# Editing a minibinder against a Bacillaceae group-specific protein

The target was a group-specific protein from Bacillaceae, possibly a single domain of it, and the binder was an 85-residue minibinder.

Target sequence: MAYYDKEEQETVIVFEPATNLWNIDTTVPKHIKRLKKDYIASVFHDERDSEGKTIALRLKTEKLPFSYVFNK

Starting binder: DKEELEEELKRIVRELEERFEAMSGSAVMRIEIKREGDKLVFRIKYPDDEPDEDDEELAKEIERLIEKAQALLAAEEEEEEEGDD

Predicted structure:
Amino acid sequence: MAYYDKEEQETVIVFEPATNLWNIDTTVPKHIKRLKKDYIASVFHDERDSEGKTIALRLKTEKLPFSYVFNK
Amino acid sequence: DKEELEEELKRIVRELEERFEAMSGSAVMRIEIKREGDKLVFRIKYPDDEPDEDDEELAKEIERLIEKAQALLAAEEEEEEEGDD
Repeated sequence: MAYYDKEEQETVIVFEPATNLWNIDTTVPKHIKRLKKDYIASVFHDERDSEGKTIALRLKTEKLPFSYVFNK
Repeated sequence: DKEELEEELKRIVRELEERFEAMSGSAVMRIEIKREGDKLVFRIKYPDDEPDEDDEELAKEIERLIEKAQALLAAEEEEEEEGDD
């Protein structure tokens, strides 16, 4: 199994003012790599293919996530 | 005003998408911002391939956009409290 189809690859970032938390859900390979590298958040879902490669990642953070998504 | 906030966010998004396209030369990033209840939702896609480039300045501009959006949401909540009829 490989990454999701290109048309299905997206990063969704949600700010929840009630808890002041950011939720990140991504299937974009570069965003997955960057987010895992920096350990900026609590990962609560790590979907992997049959070879163990992360193909989807879901996490929560109190930090602004955008610099970690767009910059290393 | 909700319409003014949405217009400002759309303008900022267009500037970010244009900057990204200029930086990458050929790659395209699309950002959609919408409000779902009390939450602010961002969807980011790369219709083509994602570029291998970093842009510290782009990241800073995105953070400014988010701080502005958070401030406008907070101001909107204050207006609702003060808007007695």

The site centred on the target strand from T11 to E16, which paired with the binder's second strand through backbone hydrogen bonds. Beside it lay a hydrophobic target surface including F15, W22, L64, F66 and F70, bordered by charged residues.

All structures and outcomes here were computed, and none was confirmed by experiment. Each variant was made from the current lead, meaning the best design so far, and compared with it. Residues belong to the binder unless identified as the target's.

## 1. D38E and A59H

Together, D38E and A59H were predicted to reduce affinity sharply. D38 had rested against target P17, and A59 against target S67 and N71. The variant could not be placed reliably on the target, so its contacts were unknown. A polar ring may have fitted poorly at position 59, but neither edit was isolated. The starting design remained the current lead.

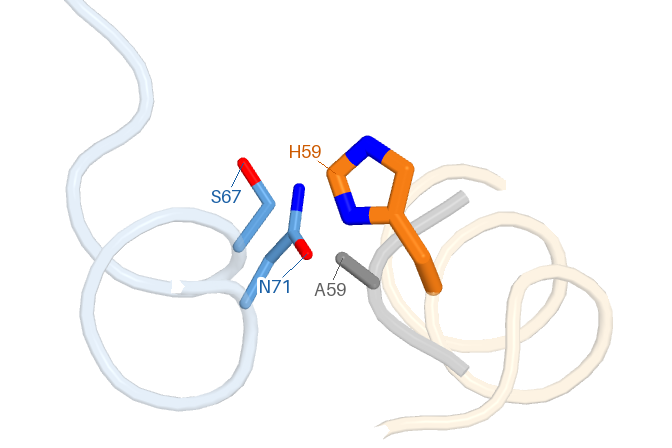
A59H is shown near target S67 and N71, with the old side chain gray, the new one orange and target residues blue. Each close-up shows one of several predicted models, with close polar atoms joined by dashes; the description keeps to bonds found in a majority of the models.

## 2. D48S, E50R and E53R

When D48S, E50R and E53R went into the binder, predicted affinity fell. Position 48 lost its backbone hydrogen bond to target K6, position 50 left target V28 and K30, and R53 found no stable partner. Making this acidic loop more positive plausibly worked against the nearby target lysines. The edits were dropped.

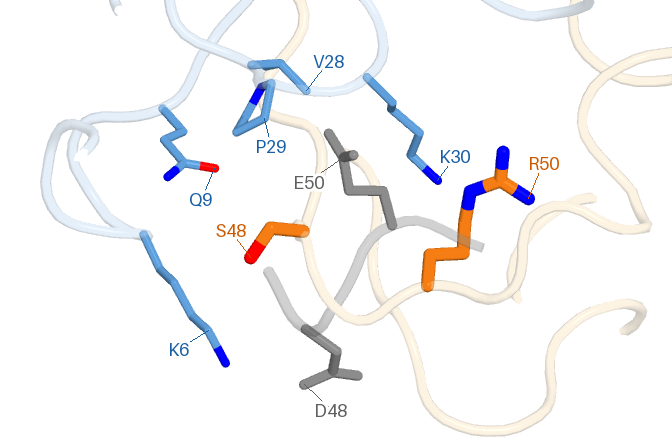
E50R and D48S are shown with target K6, Q9, V28 and K30.

## 3. E67Y and A74V

E67Y with A74V left the modelled hold on the target much tighter. In the second helix, V74 reached target F15, where alanine had made no lasting contact. Y67, like the glutamate before it, only grazed target L64. Elsewhere, F20 and I31 gained contact with target F70, although F42 left target F66. Better hydrophobic burial was a plausible explanation, with the credit belonging to the pair. This variant became the current lead.

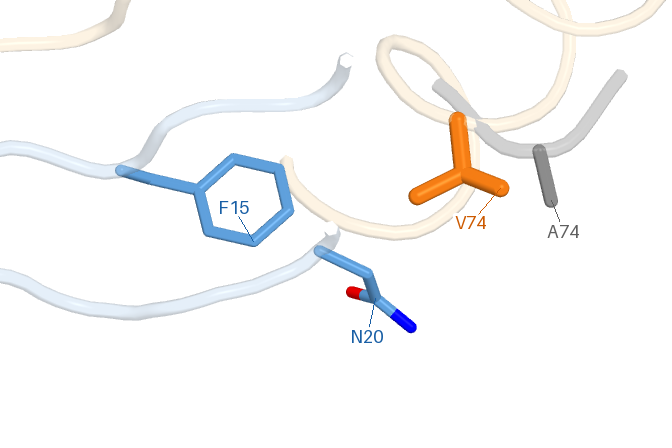
A74V is shown near target F15 and N20, with the old binder overlaid on the new pose.

## 4. L40F and D48E

Carrying L40F and D48E, the binder was predicted to be far weaker than the current lead. F40 kept the backbone hydrogen bond to target F15, and E48 still only brushed target K6. However, D38 lost target P17 and Y46 lost its bond to target K6, perhaps because the larger ring shifted the strand. Neither edit was kept.

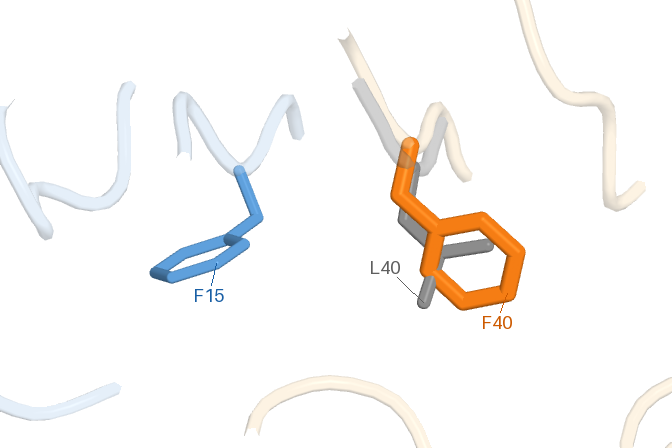
L40F is shown beside target F15.

## 5. I31R, K45Y and Y67F

The binding prediction for I31R, K45Y and Y67F was a loss. R31 traded packing against target F70 for a hydrogen bond to its backbone. Y45 stayed against target E10, and F67 settled onto target L64. Losing a nonpolar contact and a positive charge beside a glutamate may have outweighed that gain, and the current lead stood.

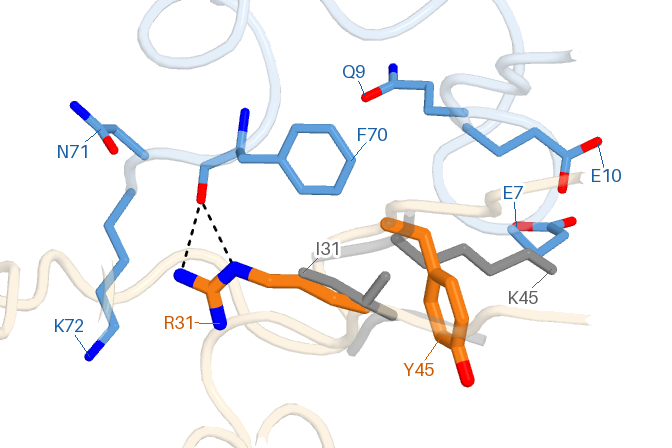
K45Y and I31R are shown with target E10, F70 and their neighbours.

## 6. Y46D and Q70M

With Y46D and Q70M, computed binding strength shrank. Y46 had lain against target V28, K30 and H31 and hydrogen-bonded to target K6, H31 and N71. The much shorter aspartate held none of these. M70 still covered target F15 and W22 but lacked glutamine's hydrogen bond to target N20. Either loss could have mattered, and both edits were discarded.

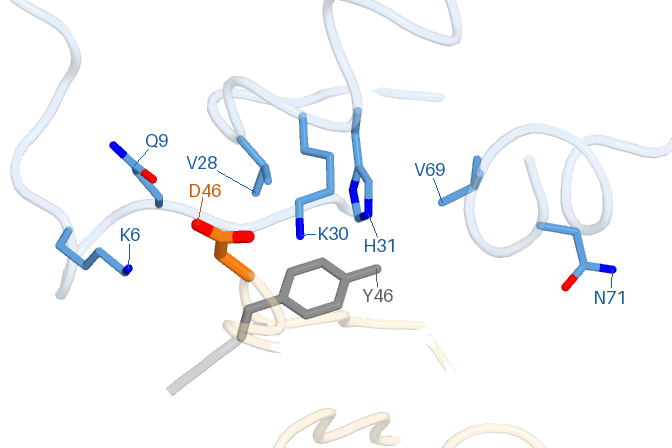
Y46D is shown among target K6, V28, K30, H31 and N71.

## 7. E63M and E77R

The E63M and E77R variant was modelled as an affinity-reducing change and was set aside. M63 still met target F66, and R77 still met target P17 and A18, so the direct contacts did not explain it. Farther away, M29 lost target F70 and K72.

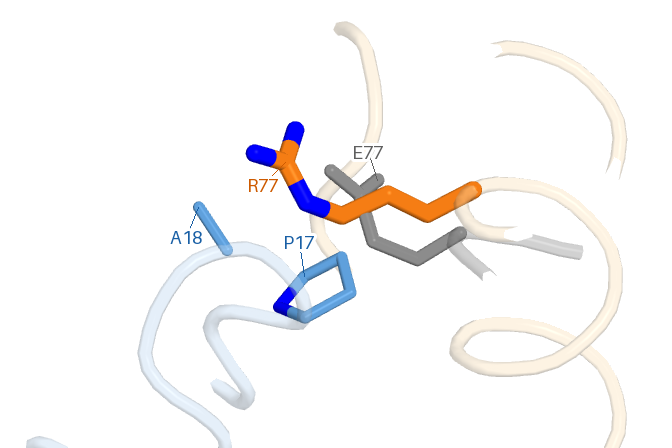
E77R is shown beside target P17 and A18.

## 8. I44M and Y67W

Once I44M and Y67W were introduced, expected affinity fell. M44 preserved the strand pairing and contact with target V69 and F70, and added packing against target T11. W67 lost tyrosine's faint contact with target L64, while M29 came off target F70 and K72. The new side chains may have disturbed the surrounding fit. The current lead was unchanged.

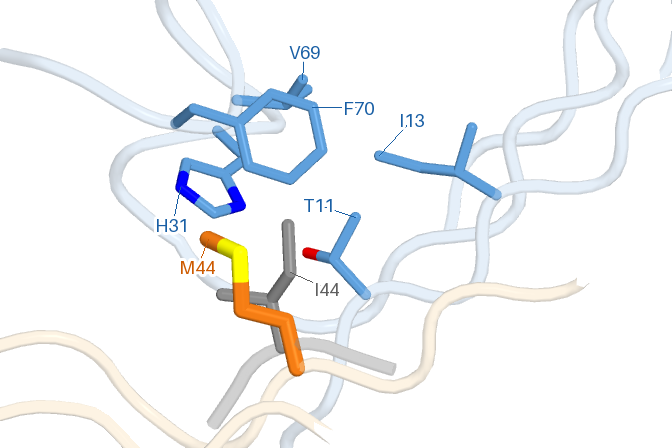
I44M is shown with target T11, I13, H31, V69 and F70.

## 9. I66M and E77W

I66M with E77W left the predicted hold much looser. M66 retained target W22, L64 and F66 but lost target F70, while W77 kept glutamate's partners. I31 also lost target F70, and F42 lost target W22. Branched isoleucine may have supported this cluster better than flexible methionine. The pair was dropped.

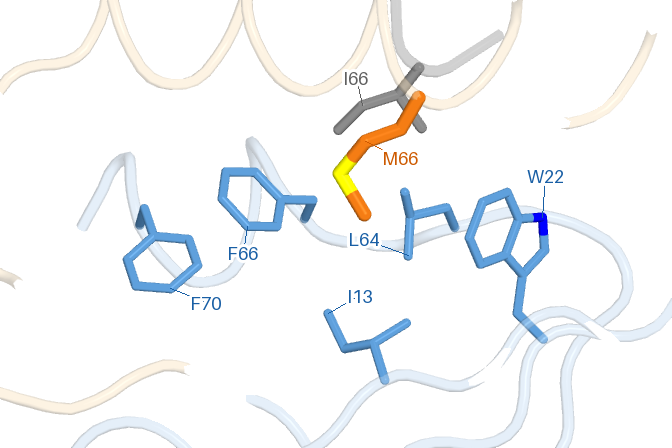
I66M is shown among target I13, W22, L64, F66 and F70.

## 10. R43P, I44K and L73A

Carrying R43P, I44K and L73A, the binder was expected to be far weaker, and no dependable bound arrangement emerged. R43 had formed a salt bridge with target E10, I44 had contacted target V69 and F70, and L73 had covered target F15 and P17. Proline disrupts strands, lysine is costly to bury and alanine has little reach, so any could have contributed. None was kept.

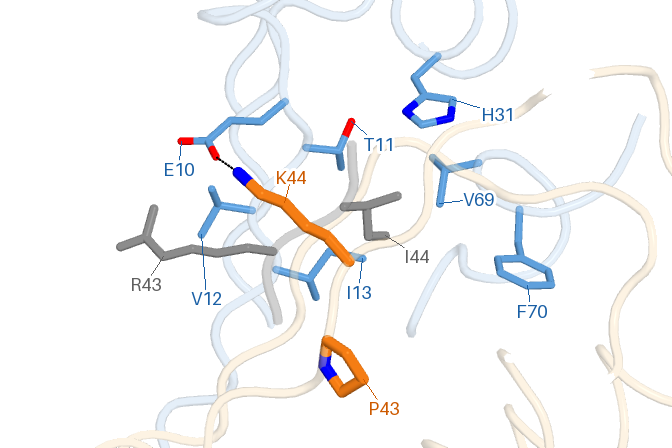
I44K and R43P are shown with target E10 to I13, V69 and F70.

## 11. Y46D, D54I and E63M

For Y46D, D54I and E63M, the computed binding call was a loss. D46 again gave up tyrosine's contacts. I54 exchanged target N71 and K72 for target F70, and M63 added target P65. The extra nonpolar contact apparently did not compensate, so the current lead stayed.

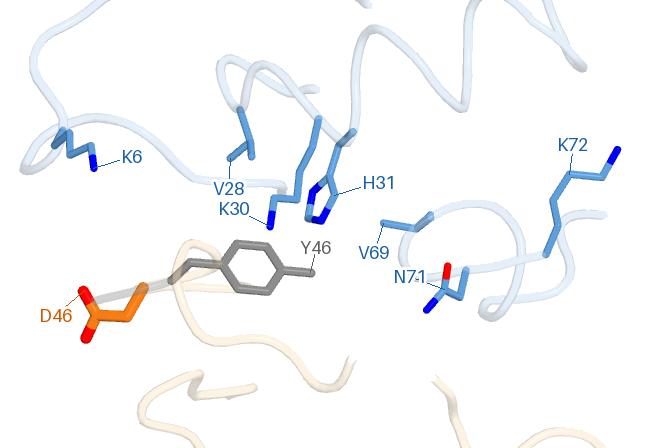
Y46D is shown with target V28, K30, H31, N71 and K72.

## 12. S26T and A59G

For the S26T and A59G variant, predicted binding strength shrank. T26 lost a marginal contact with target K72, while G59 left target F66 and only skimmed target N71. Glycine removes a methyl group and tends to destabilize helices, either of which might have hurt. Both edits were dropped.

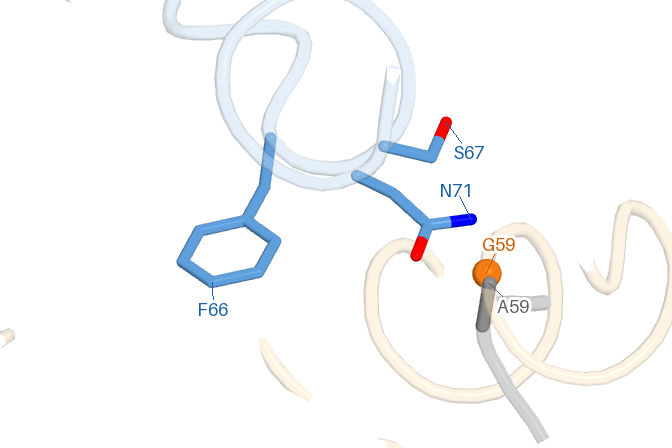
A59G is shown near target F66, S67 and N71.

## 13. D38Q and E53I

D38Q with E53I was a strongly affinity-reducing change in the prediction. Q38 stayed against target P17, and I53 reached target F70, where glutamate had only grazed target K72. Meanwhile M29 lost target F70 and F42 lost target W22, suggesting that the new contact displaced existing packing. The variant was discarded.

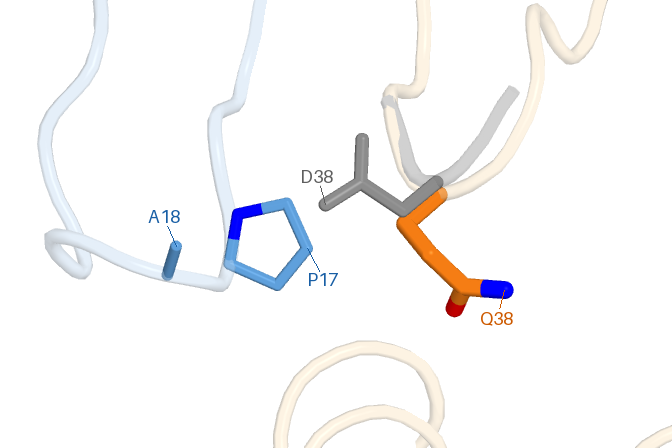
D38Q is shown beside target P17 and A18.

## 14. S26I, I31Y and K45R

S26I, I31Y and K45R left the modelled hold looser. R45 turned lysine's contact with target E10 into a salt bridge, and Y31 stayed on target F70. However, I26 had no stable partner, and M29 lost target F70 and K72. Bulkier residues on either side of M29 may have dislodged it. The current lead stood.

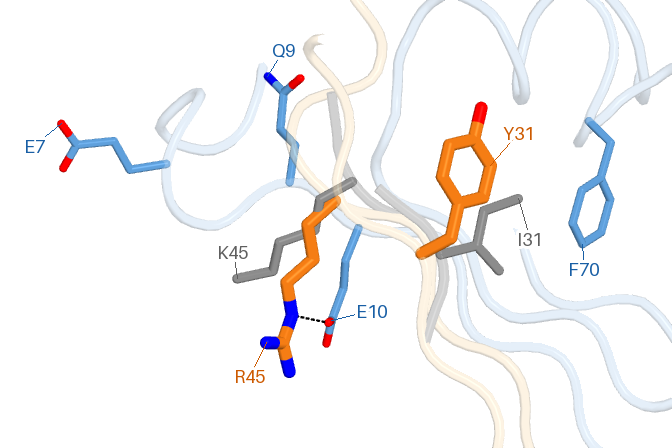
K45R and I31Y are shown with target E7, Q9, E10 and F70.

## 15. A22E, K45R and A59L

A22E, K45R and A59L left the predicted hold tighter than the current lead's. L59 spanned target F66 and F70, whereas alanine had reached only the former. R45 again formed a salt bridge with target E10, and position 22 stayed off the interface. Leucine's longer nonpolar reach and the charge pairing were plausible contributors, though neither was tested alone. This variant became the current lead.

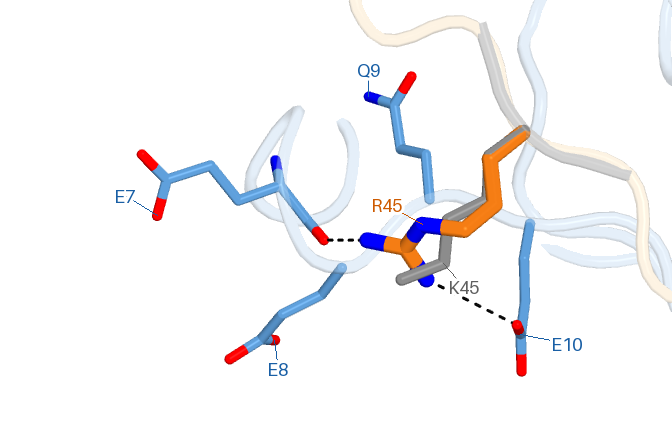
K45R is shown beside target E7, E8, Q9 and E10.

## 16. F20K, L40M and R43T

Carrying F20K, L40M and R43T, the binder was predicted to be much weaker. K20 lost the aromatic contact with target F70. T43 still touched target E10 but gave up the salt bridge and target V12, while M40 kept its backbone pairing. F42 and I44 also lost contacts, suggesting wider disruption of the hydrophobic cluster. The edits were not kept.

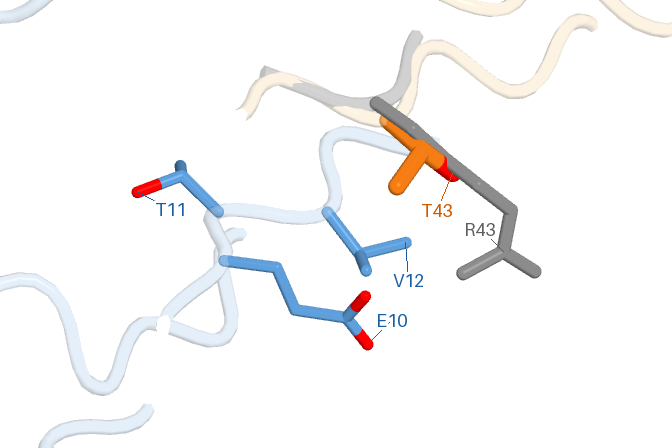
R43T is shown with target E10, T11 and V12.

## The resulting design

Variant 15 was the best overall, carrying A22E, K45R, A59L, E67Y and A74V. It was predicted to bind far better than the start, with a confidently modelled interface.

Final binder: DKEELEEELKRIVRELEERFEEMSGSAVMRIEIKREGDKLVFRIRYPDDEPDEDDEELLKEIERLIYKAQALLVAEEEEEEEGDD

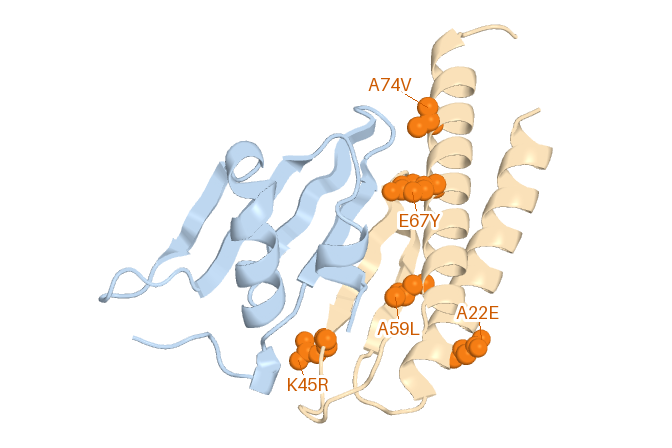
The final complex is shown with the target pale blue, the binder pale orange and side chains changed from the start as orange spheres.

## What this target wants

Since edits always came in groups, these preferences are inferences. The predictions favored an intact strand, with binder positions 40, 42 and 44 paired to target F15, I13 and T11. They also favored nonpolar side chains around target F70, supplied by binder F20, M29, I31, F42, I44, L59 and I66, while L73 and V74 covered target F15.

At the rim, the favored design had arginines at 43 and 45 facing target E10, tyrosine at 46 against target H31, glutamine at 70 bonded to target N20, and an acidic loop near the target's lysines.

The predictions disfavored variants with charges in the hydrophobic cluster, proline in the strand, glycine or histidine at 59, aspartate at 46, or a more positive loop. Hydrophobicity alone was not enough, since variants with methionine at 40, 44 or 66, or isoleucine at 53 or 54, all fared worse.